How can one binding surface satisfy both oily side chains and positive charges? This site on an SCP2 domain-containing protein from Gammaproteobacteria is largely helical, with methionine, leucine and isoleucine alongside lysine and arginine. Covering nonpolar groups is usually favorable, but taking water from a charge is costly unless a polar partner replaces it. Our binder is a nanobody. Nothing here is measured: structures and effects on binding are all a model's predictions.

Target sequence: MDDDQLIAKLRARFDAEAAENVSAIYQFDLDDVEDYHMTIDHGSLDIQPGRHPDPSVTISSDTTTLMALVKKELNAMQALLTGKVKVKGDIGLASRLPKLFSRSSP

Starting nanobody: QVQLVESGGGLVQAGGSLRLSCVVSGSDLDNFDNGWYRQAPGKQRELVAAILKKGSPEYVDSVKGRFTISKDNAKKTVYLQMNSLKPEDTADYFCNLDDEENPDIVVWGQGTQVTVSS

This is the structural model for those sequences.
């Protein structure tokens, strides 16, 4: 999956109501595309390429794993325990990620 | 509302055992994935064991063979049996219930402290 497809899928799935009480910066260190960081601020979403200097949480995986987590095809606890995803920082924010992208694709 | 109360922590010598309990009120266990996390002083909270609502128990490698997660649905309780304890297991231990369908559920207890002396 290229990064234009990844970003479009994330934007389409973002649930602003689910994110209403979230203020966090997610750093994505991706194996197969460039890194991105995502700022969620009380229901708004901003996605930028590159590395943020002070993320709340860093999530390391490939794009296939990230999208499987977001689509709830892969359980987040299972991904952590089997090493398919690595998390640095606030693991509670990491576990909330699939819930913030819970809208069905059109 | 769903609430969690952890218990069973304490001071134990290396090689000893403890059983942690997590009592759930306000819901049945069947609807959740259950996890045990730990946070050592100055470190990030980490997931160490999970029992998914559909699936076998799973563990991080550092505790595999020593820790056992289980649940009793009738008592609405999740357990973590910790054997062959090491000083490196010293941490606050937290249970977690995760409902993948409800983004507003943040279900953490206050934790229970485990201290393993050498």
């Amino acid at each position: 999956m290229d990064d234009d497809q990844l970003i479009a899928k994330l934007r389409a799935r973002f649930d602003a109501e689910a994110a209403e009480n979230v203020s966090a910066i997610y750093q994505f260190d991706l194996d197969d595309v460039e890194d991105y960081h995502m700022t969620i601020d009380h229901g708004s979403l901003d996605i930028q390429p590159g590395r943020h200097p002070d993320p709340s949480v860093t999530i390391s995986s490939d794009t296939t794993t990230l999208m499987a987590l977001v689509k709830k095809e892969l359980n987040a606890m299972q991904a952590l325990l089997t090493g398919k995803v690595k998390v640095k920082g606030d693991i509670g924010l990491a576990s909330r990620l699939p819930k913030l992208f819970s809208r069905s694709s059109p | 509302q769903v609430q969690l109360v952890e218990s069973g922590g304490g001071l134990v010598q290396a090689g000893g055992s403890l059983r942690l309990s997590c009592v759930v009120s306000g819901s049945d266990l069947d609807n959740f994935d259950n996890g045990w996390y730990r946070q050592a002083p100055g470190k990030q909270r980490e997931l160490v064991a999970a029992i998914l609502k559909k699936g076998s128990p799973e563990y991080v490698d550092s505790v595999k063979g020593r820790f056992t997660i289980s649940k009793d649905n009738a008592k609405k309780t999740v357990y973590l049996q910790m054997n062959s304890l090491k000083p490196e297991d010293t941490a606050d231990y937290f249970c977690n219930l995760d409902d993948e369908e409800n983004p507003d559920i943040v279900v953490w207890g206050q934790g229970t402290q485990v201290t393993v002396s050498s």

Numbering is sequential along each chain, with no antibody scheme. At the start, the binder's framework residue Leu47 rests on the target's Met77, Leu80 and Leu81, and its Tyr37 on the target's Ile91. Its acidic third binding loop, CDR3, meets the target's Lys72, Arg96 and Lys99.

## Round 1: Asp33 and Glu100

We begin with glutamate in place of Asp33 and phenylalanine in place of Glu100. In CDR1, Asp33 hydrogen-bonds to the target's Asn75 and touches its Met77, while in CDR3, Glu100 bonds to the target's Asn75 and, by a backbone bond, Lys72. Does this variant hold on more tightly? Seemingly not; its predicted grip loosens greatly.

No reliable bound structure emerges. Both substitutions may disturb the bonding around Asn75, but we cannot separate their effects.

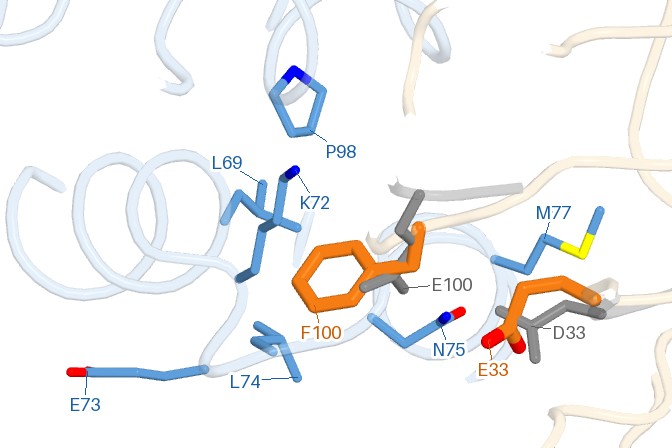
Glutamate in place of Asp33 and phenylalanine in place of Glu100 are overlaid on the earlier pose, with old side chains gray, new ones orange, and target residues, including Lys72, Asn75 and Met77, blue. In every panel, a dashed line is a polar contact in that particular model; some don't hold up in repeat predictions, and the text doesn't count them.

## Round 2: Glu58 and Pro103

In CDR2, Glu58 hydrogen-bonds to the target's Gln78 and touches its Leu81. In CDR3, Pro103 lies against the target's Ala18 and Lys99, with a backbone bond to its Arg96. Is it true that aspartate in place of Glu58 and threonine in place of Pro103 would leave binding unaffected? Yes, essentially so in the prediction, and we keep the starting design.

Asp58 retains only the Leu81 contact, and Thr103 bonds to the backbone of the target's Ser95. The target's Lys99 switches its salt bridge from the binder's Asp98 to Asp104. Gains and losses may cancel.

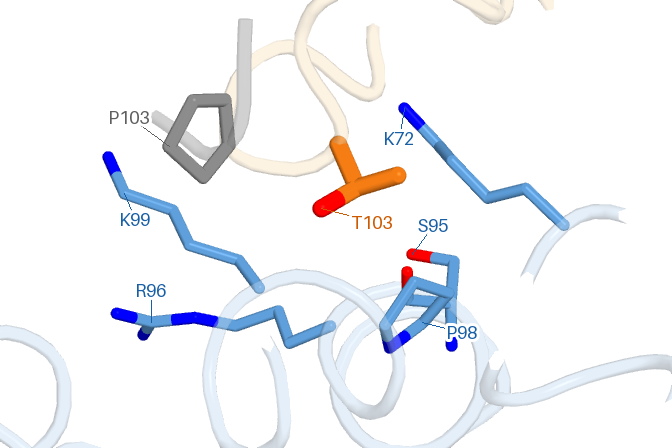
Threonine in place of Pro103 appears near the target's Ser95, Arg96 and Lys99, with the old binder overlaid on the new pose.

## Round 3: Ser56 and Pro103

Now take threonine in place of Ser56, a CDR2 residue with no lasting target contact, and valine in place of Pro103, beside the target's Ala18, Arg96 and Lys99. Does the pair weaken or strengthen the grip? It is predicted to strengthen it, and this becomes the best design so far.

Val103 keeps proline's contacts and adds the target's Leu100, while Thr56 still finds no steady partner. Extra nonpolar contact from the branched valine is a plausible reason, although neither substitution is tested alone.

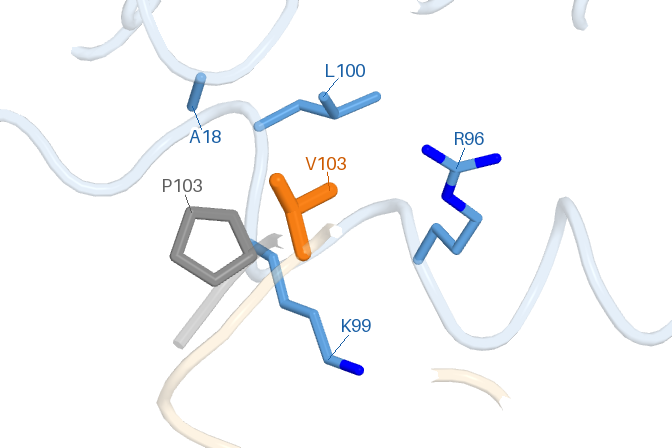
Valine in place of Pro103 is shown with the target's Ala18, Arg96, Lys99 and Leu100.

## Round 4: Gly35 and Asp104

Gly35 in CDR1 only grazes the target's Met77, and Asp104 in CDR3 brushes the target's Asn21 and Arg96. Do glutamate in place of Gly35 and glutamine in place of Asp104 improve recognition? No, predicted recognition worsens sharply.

The variant cannot be placed on the target with confidence. Glycine has only a hydrogen for a side chain, so glutamate may bring unwelcome bulk and charge near the methionine, though removing the charge at 104 could also matter.

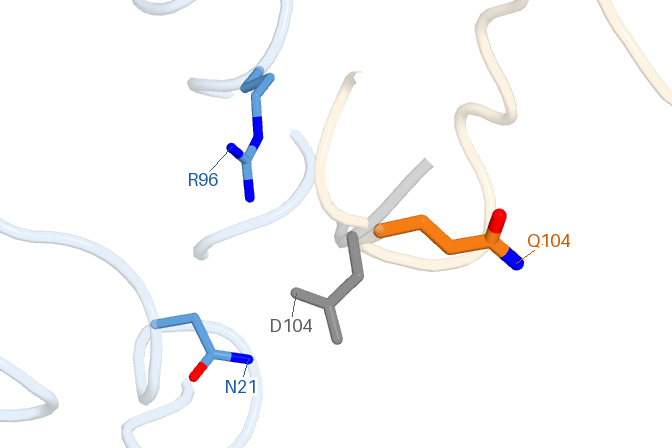
Glutamine in place of Asp104 is shown with the target's Asn21 and Arg96.

## Round 5: Gly35 and Asp99

Consider tyrosine in place of Gly35, near the target's Met77, with serine in place of Asp99, a CDR3 residue that makes a backbone hydrogen bond to the target's Lys99. How does this variant fare against the best design so far? It is computed to fare far worse.

Again there is no dependable structure. Tyrosine is uncharged, so crowding at 35 would explain both rounds better than charge would, but the serine may share the blame.

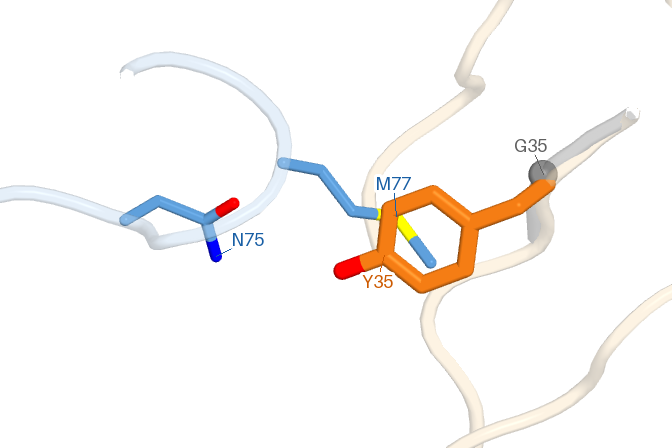
Tyrosine in place of Gly35 is overlaid on the earlier pose beside the target's Asn75 and Met77.

## Round 6: Val106

Val106 in CDR3 leans on the target's Arg96. Would a variant with phenylalanine in place of Val106 be preferred for engaging the target? Yes, it is predicted to bind better, and we carry it forward.

Phe106 lies against the target's Gly92 and Ser95. Elsewhere, the binder's Val60 and Glu101 touch the target's Leu81 and Lys72 respectively, and its Ile105 gains a backbone bond to the target's Lys99. Here one substitution earns the credit, probably because small residues on a helix leave room for a broad ring.

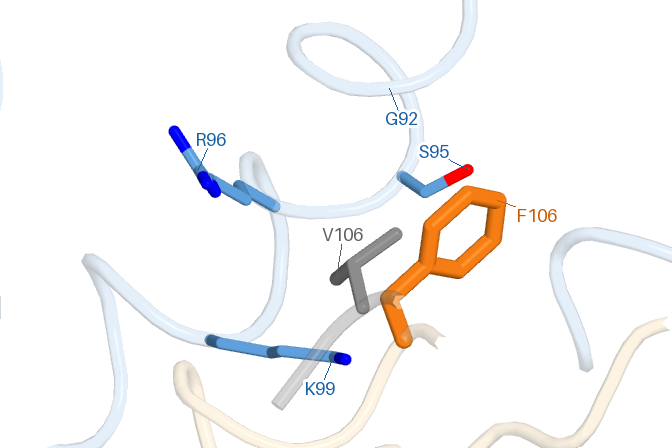
Phenylalanine in place of Val106 is shown with the target's Gly92, Ser95, Arg96 and Lys99.

## Round 7: Gly35 and Asn102

Next come arginine in place of Gly35, by the target's Met77, and aspartate in place of Asn102, which makes a backbone bond from CDR3 to the target's Lys99. Does this variant hold the target more tightly? Apparently not; the modelled grip is far looser.

No trustworthy arrangement is found. A long arginine fits our suspicion of crowding at 35, although this round alone cannot clear the aspartate.

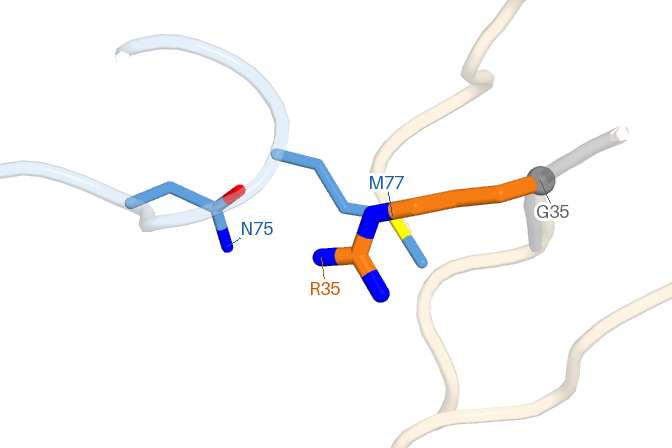
Arginine in place of Gly35 is overlaid on the earlier pose beside the target's Asn75 and Met77.

## Round 8: Lys54

Lys54 in CDR2 has no persistent partner on the target. Is it true that aspartate in place of Lys54 would leave binding unaffected? Yes, predicted binding hardly moves, and the substitution is not kept.

Asp54 is equally unengaged, which probably explains why reversing the charge matters so little. The binder's Arg45 gains contact with the target's Ile91, while some contacts with the target's Lys72, Met77 and Leu81 lapse.

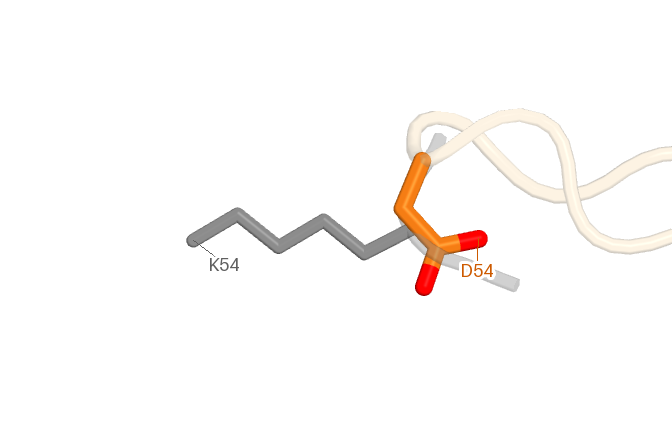
Aspartate in place of Lys54 is shown, with no target residue near enough to draw.

## Round 9: Leu52 and Glu101

Leu52 in CDR2 rests on the target's Asn75 and Met77, and Glu101 in CDR3 on the target's Lys72. Do arginine in place of Leu52 and isoleucine in place of Glu101 weaken or strengthen the grip? They are predicted to weaken it greatly.

Arg52 keeps Asn75 but loses Met77, and Ile101 has no stable contact. Hydrogen bonds also vanish from the binder's Gln44 to the target's Gly89, and from the binder's Asn102 and Ile105 to the target's Lys99. Either mismatch could be responsible: a charge offered to methionine, or a hydrocarbon offered to lysine.

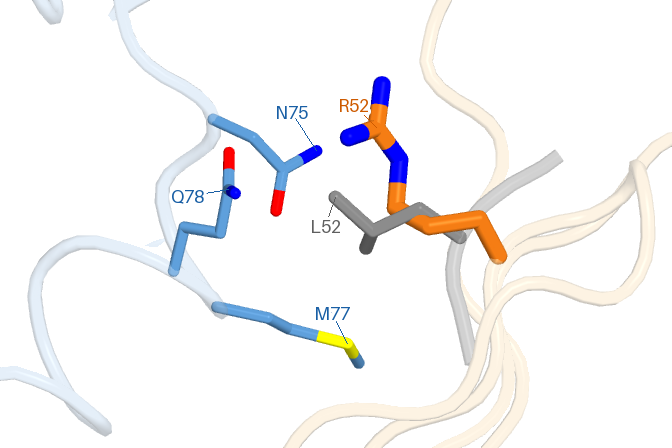
Arginine in place of Leu52 is shown with the target's Asn75, Met77 and Gln78.

## Round 10: Tyr59

Tyr59 in CDR2 just skims the target's Leu81. Does arginine in place of Tyr59 improve recognition? No; computed recognition is about the same, so tyrosine stays.

Arg59 makes no lasting contact, suggesting that this position contributes little. The binder's Phe106 picks up the target's Ile91, while its Glu101 stops resting on the target's Lys72.

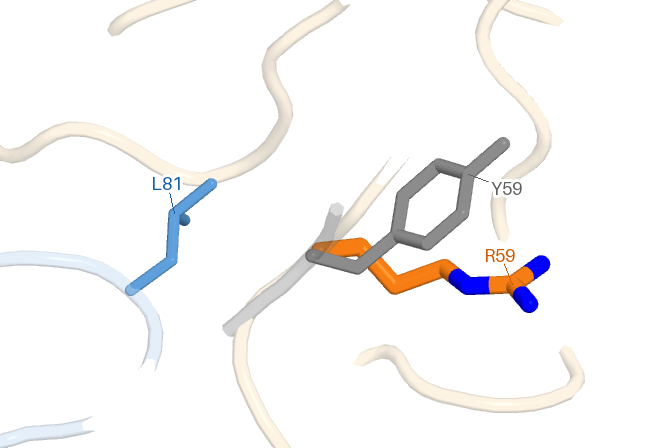
Arginine in place of Tyr59 is shown with the target's Leu81.

## Round 11: Asp33

Recall that the binder's Asp33 bonds to the target's Asn75 and touches its Met77. How does a variant with proline in place of Asp33 fare? Much worse than the best design so far, the model predicts.

Pro33 scarcely reaches either residue, and the binder's Leu52 loses both, despite a new salt bridge from Asp104 to the target's Arg96. Proline cannot supply aspartate's side-chain hydrogen bond, and its ring may also distort the backbone.

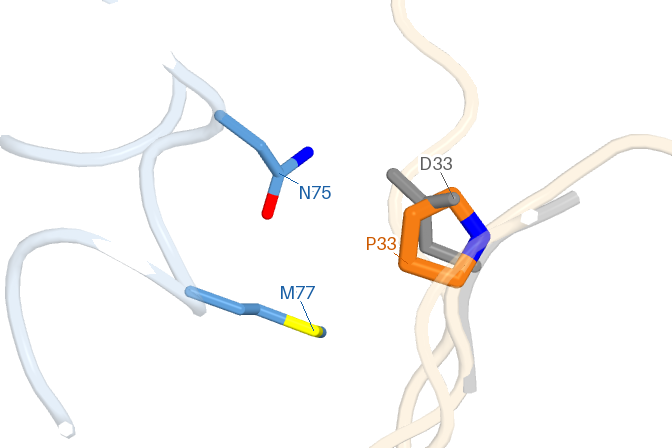
Proline in place of Asp33 is shown with the target's Asn75 and Met77.

## Round 12: Asn102 and Ile105

In CDR3, Asn102 and Ile105 both make backbone bonds to the target's Lys99. Would a variant with aspartate in place of Asn102 and glycine in place of Ile105 be preferred? Yes, it is expected to bind better, and it becomes the best design so far.

Asp102 keeps its bond, while Gly105 only brushes Lys99. The binder's Arg45 meets the target's Ile91, and Val103 shows its earlier contacts with the target's Arg96 and Leu100 again. Added negative charge may suit this basic patch, or glycine may let the loop settle. Either way, aspartate is tolerated here, which points toward Arg35 as the trouble in round 7.

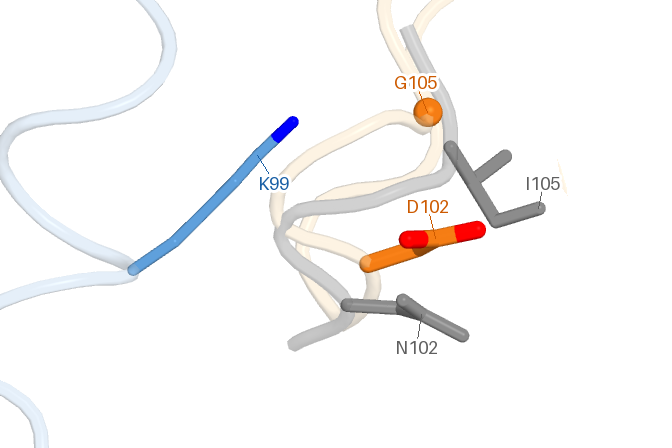
Aspartate in place of Asn102 and glycine in place of Ile105 are shown with the target's Lys99.

## Round 13: Asn34 and Gly35

Both of these CDR1 residues lightly touch the target's Met77. With phenylalanine in place of Asn34 and of Gly35, does the binder hold on more tightly? Seemingly not; the predicted hold is far weaker.

The model offers no convincing complex. Every larger residue tried at 35 accompanies a large loss, which suggests a lack of room, although each comes with a second substitution.

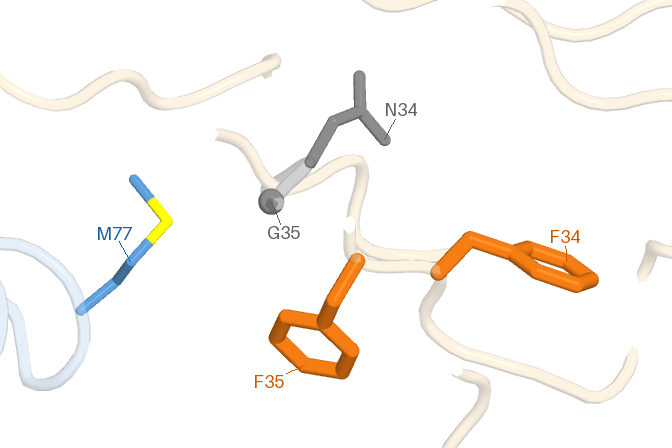
Phenylalanines in place of Asn34 and Gly35 are shown with the target's Met77.

## Round 14: Tyr59 and Asp99

The binder's Tyr59 grazes the target's Leu81, and its Asp99 has a backbone bond to the target's Lys99. Is it true that threonine in place of Tyr59 and glutamate in place of Asp99 would leave binding unaffected? No, predicted binding drops.

Both contacts survive, and the binder's Ala50 and Glu58 even gain contact with Leu81. The contacts do not explain this loss.

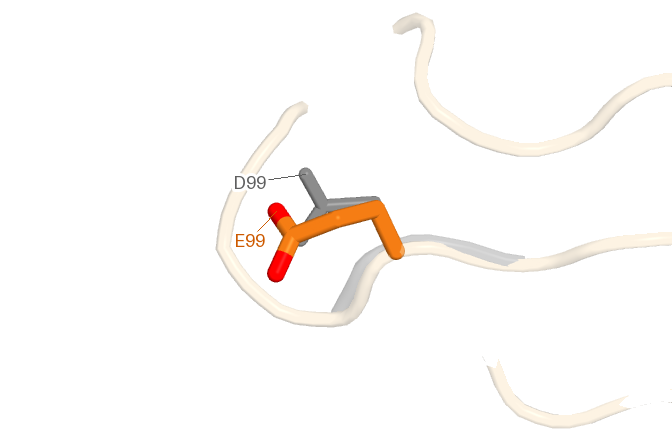
Glutamate in place of Asp99 is shown, with no target residue close enough to draw.

## Round 15: Val103

The binder's Val103 now nestles against the target's Arg96, Lys99 and Leu100, with a backbone bond to Arg96. Does glutamate in place of Val103 weaken or strengthen the grip? It weakens the modelled grip.

Glu103 forms a salt bridge with Arg96 and still touches Lys99, but loses Leu100. The binder also loses the bridge from Asp104 to Arg96 and the bonds from Asp98 and Asp99 to Lys99. The new charge pair seems to displace existing ones while sacrificing nonpolar contact.

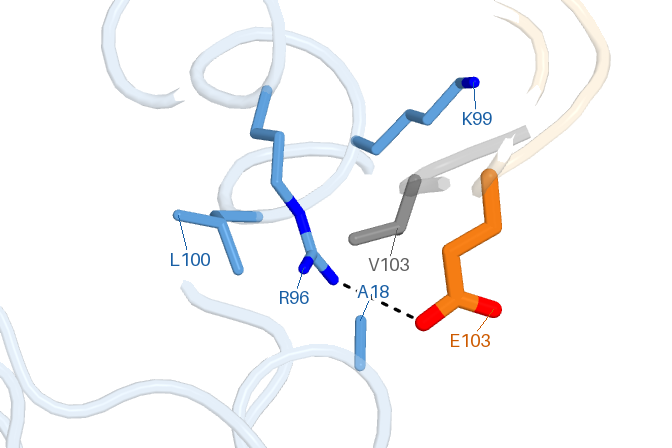
Glutamate in place of Val103 is shown with the target's Ala18, Arg96, Lys99 and Leu100.

## Round 16: Glu101

The binder's Glu101 forms a salt bridge with the target's Lys72. Does aspartate in place of Glu101 improve recognition? No; predicted recognition is essentially unchanged, and glutamate stays.

Asp101 makes the same bridge, so charge probably matters more than length here. The binder's Gln44 also gains a bond to the backbone of the target's Val87, without evident benefit.

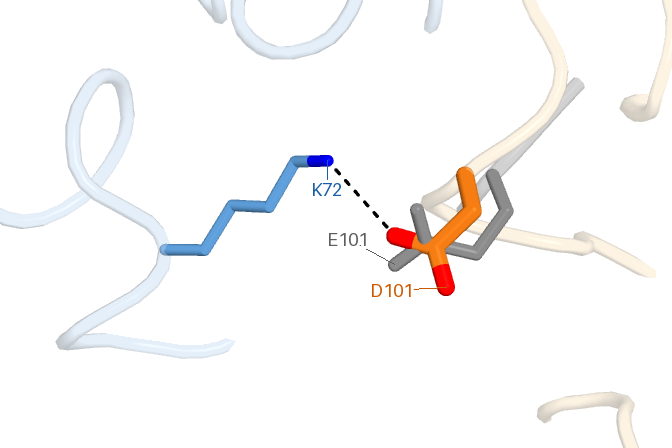
Aspartate in place of Glu101 is shown with the target's Lys72.

## Round 17: Glu100 and Asp104

The binder's Glu100 bonds to the target's Lys72 and Asn75, and its Asp104 forms a salt bridge with the target's Arg96. Would glutamine in place of Glu100 and glutamate in place of Asp104 be preferred? No; neither design is predicted to bind better, so neither substitution is kept.

Gln100 retains only the backbone bond to Lys72, and Glu104 has no steady partner. The lost interactions may be worth little because water competes for those groups.

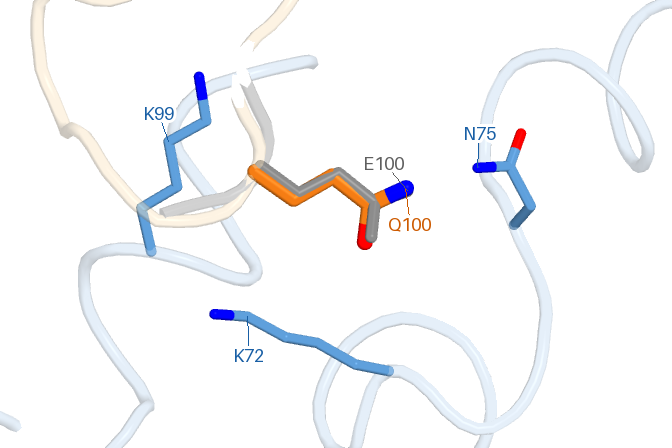
Glutamine in place of Glu100 is shown with the target's Lys72, Asn75 and Lys99.

## What does this target want?

The overall best is the design from round 12, with a confidently modelled interface and far better predicted binding than the start. It carries threonine in place of Ser56, aspartate in place of Asn102, valine in place of Pro103, glycine in place of Ile105 and phenylalanine in place of Val106.

Final nanobody: QVQLVESGGGLVQAGGSLRLSCVVSGSDLDNFDNGWYRQAPGKQRELVAAILKKGTPEYVDSVKGRFTISKDNAKKTVYLQMNSLKPEDTADYFCNLDDEEDVDGFVWGQGTQVTVSS

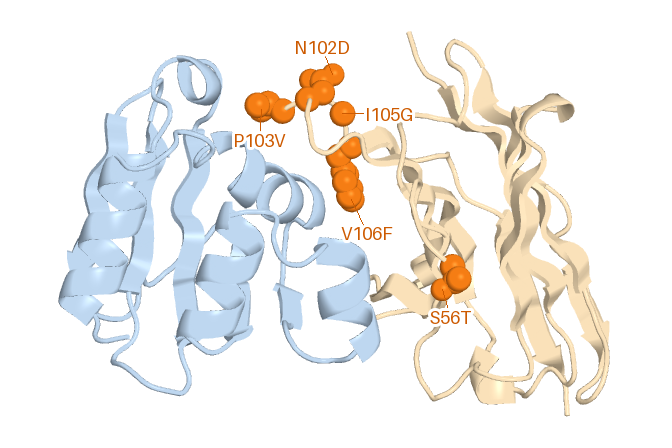
The final complex shows the target in pale blue and the binder in pale orange, with side chains that differ from the start as orange spheres.

The predictions favor nonpolar side chains against the target's helices: valine at binder position 103, reaching Leu100, and phenylalanine at 106, covering Ile91, Gly92 and Ser95. The binder's Leu47, Ala50 and Leu52 gather around the target's Met77, and its framework residues Tyr37, Arg45 and Trp108 around Ile91, though of these only Leu52 is ever varied.

They also favor keeping the binder's Asp33 bonded to the target's Asn75, and an acidic CDR3. There, Asp98, Glu101 and Asp104 pair with the target's Lys99, Lys72 and Arg96 respectively, supported by backbone bonds from positions 99, 100, 102 and 103. Either acid serves at 101, the bridge from 104 appears dispensable, and Asp102 and Gly105 are favored as a pair. Binder positions 54 and 59 each accept a new charge with little predicted effect.

What should we avoid? The predictions argue directly against proline at 33 and glutamate at 103. Less directly, because the substitutions come in pairs, they argue against combining Thr59 with Glu99, against giving up Leu52 together with the acid at 101, and against crowding the place of Gly35.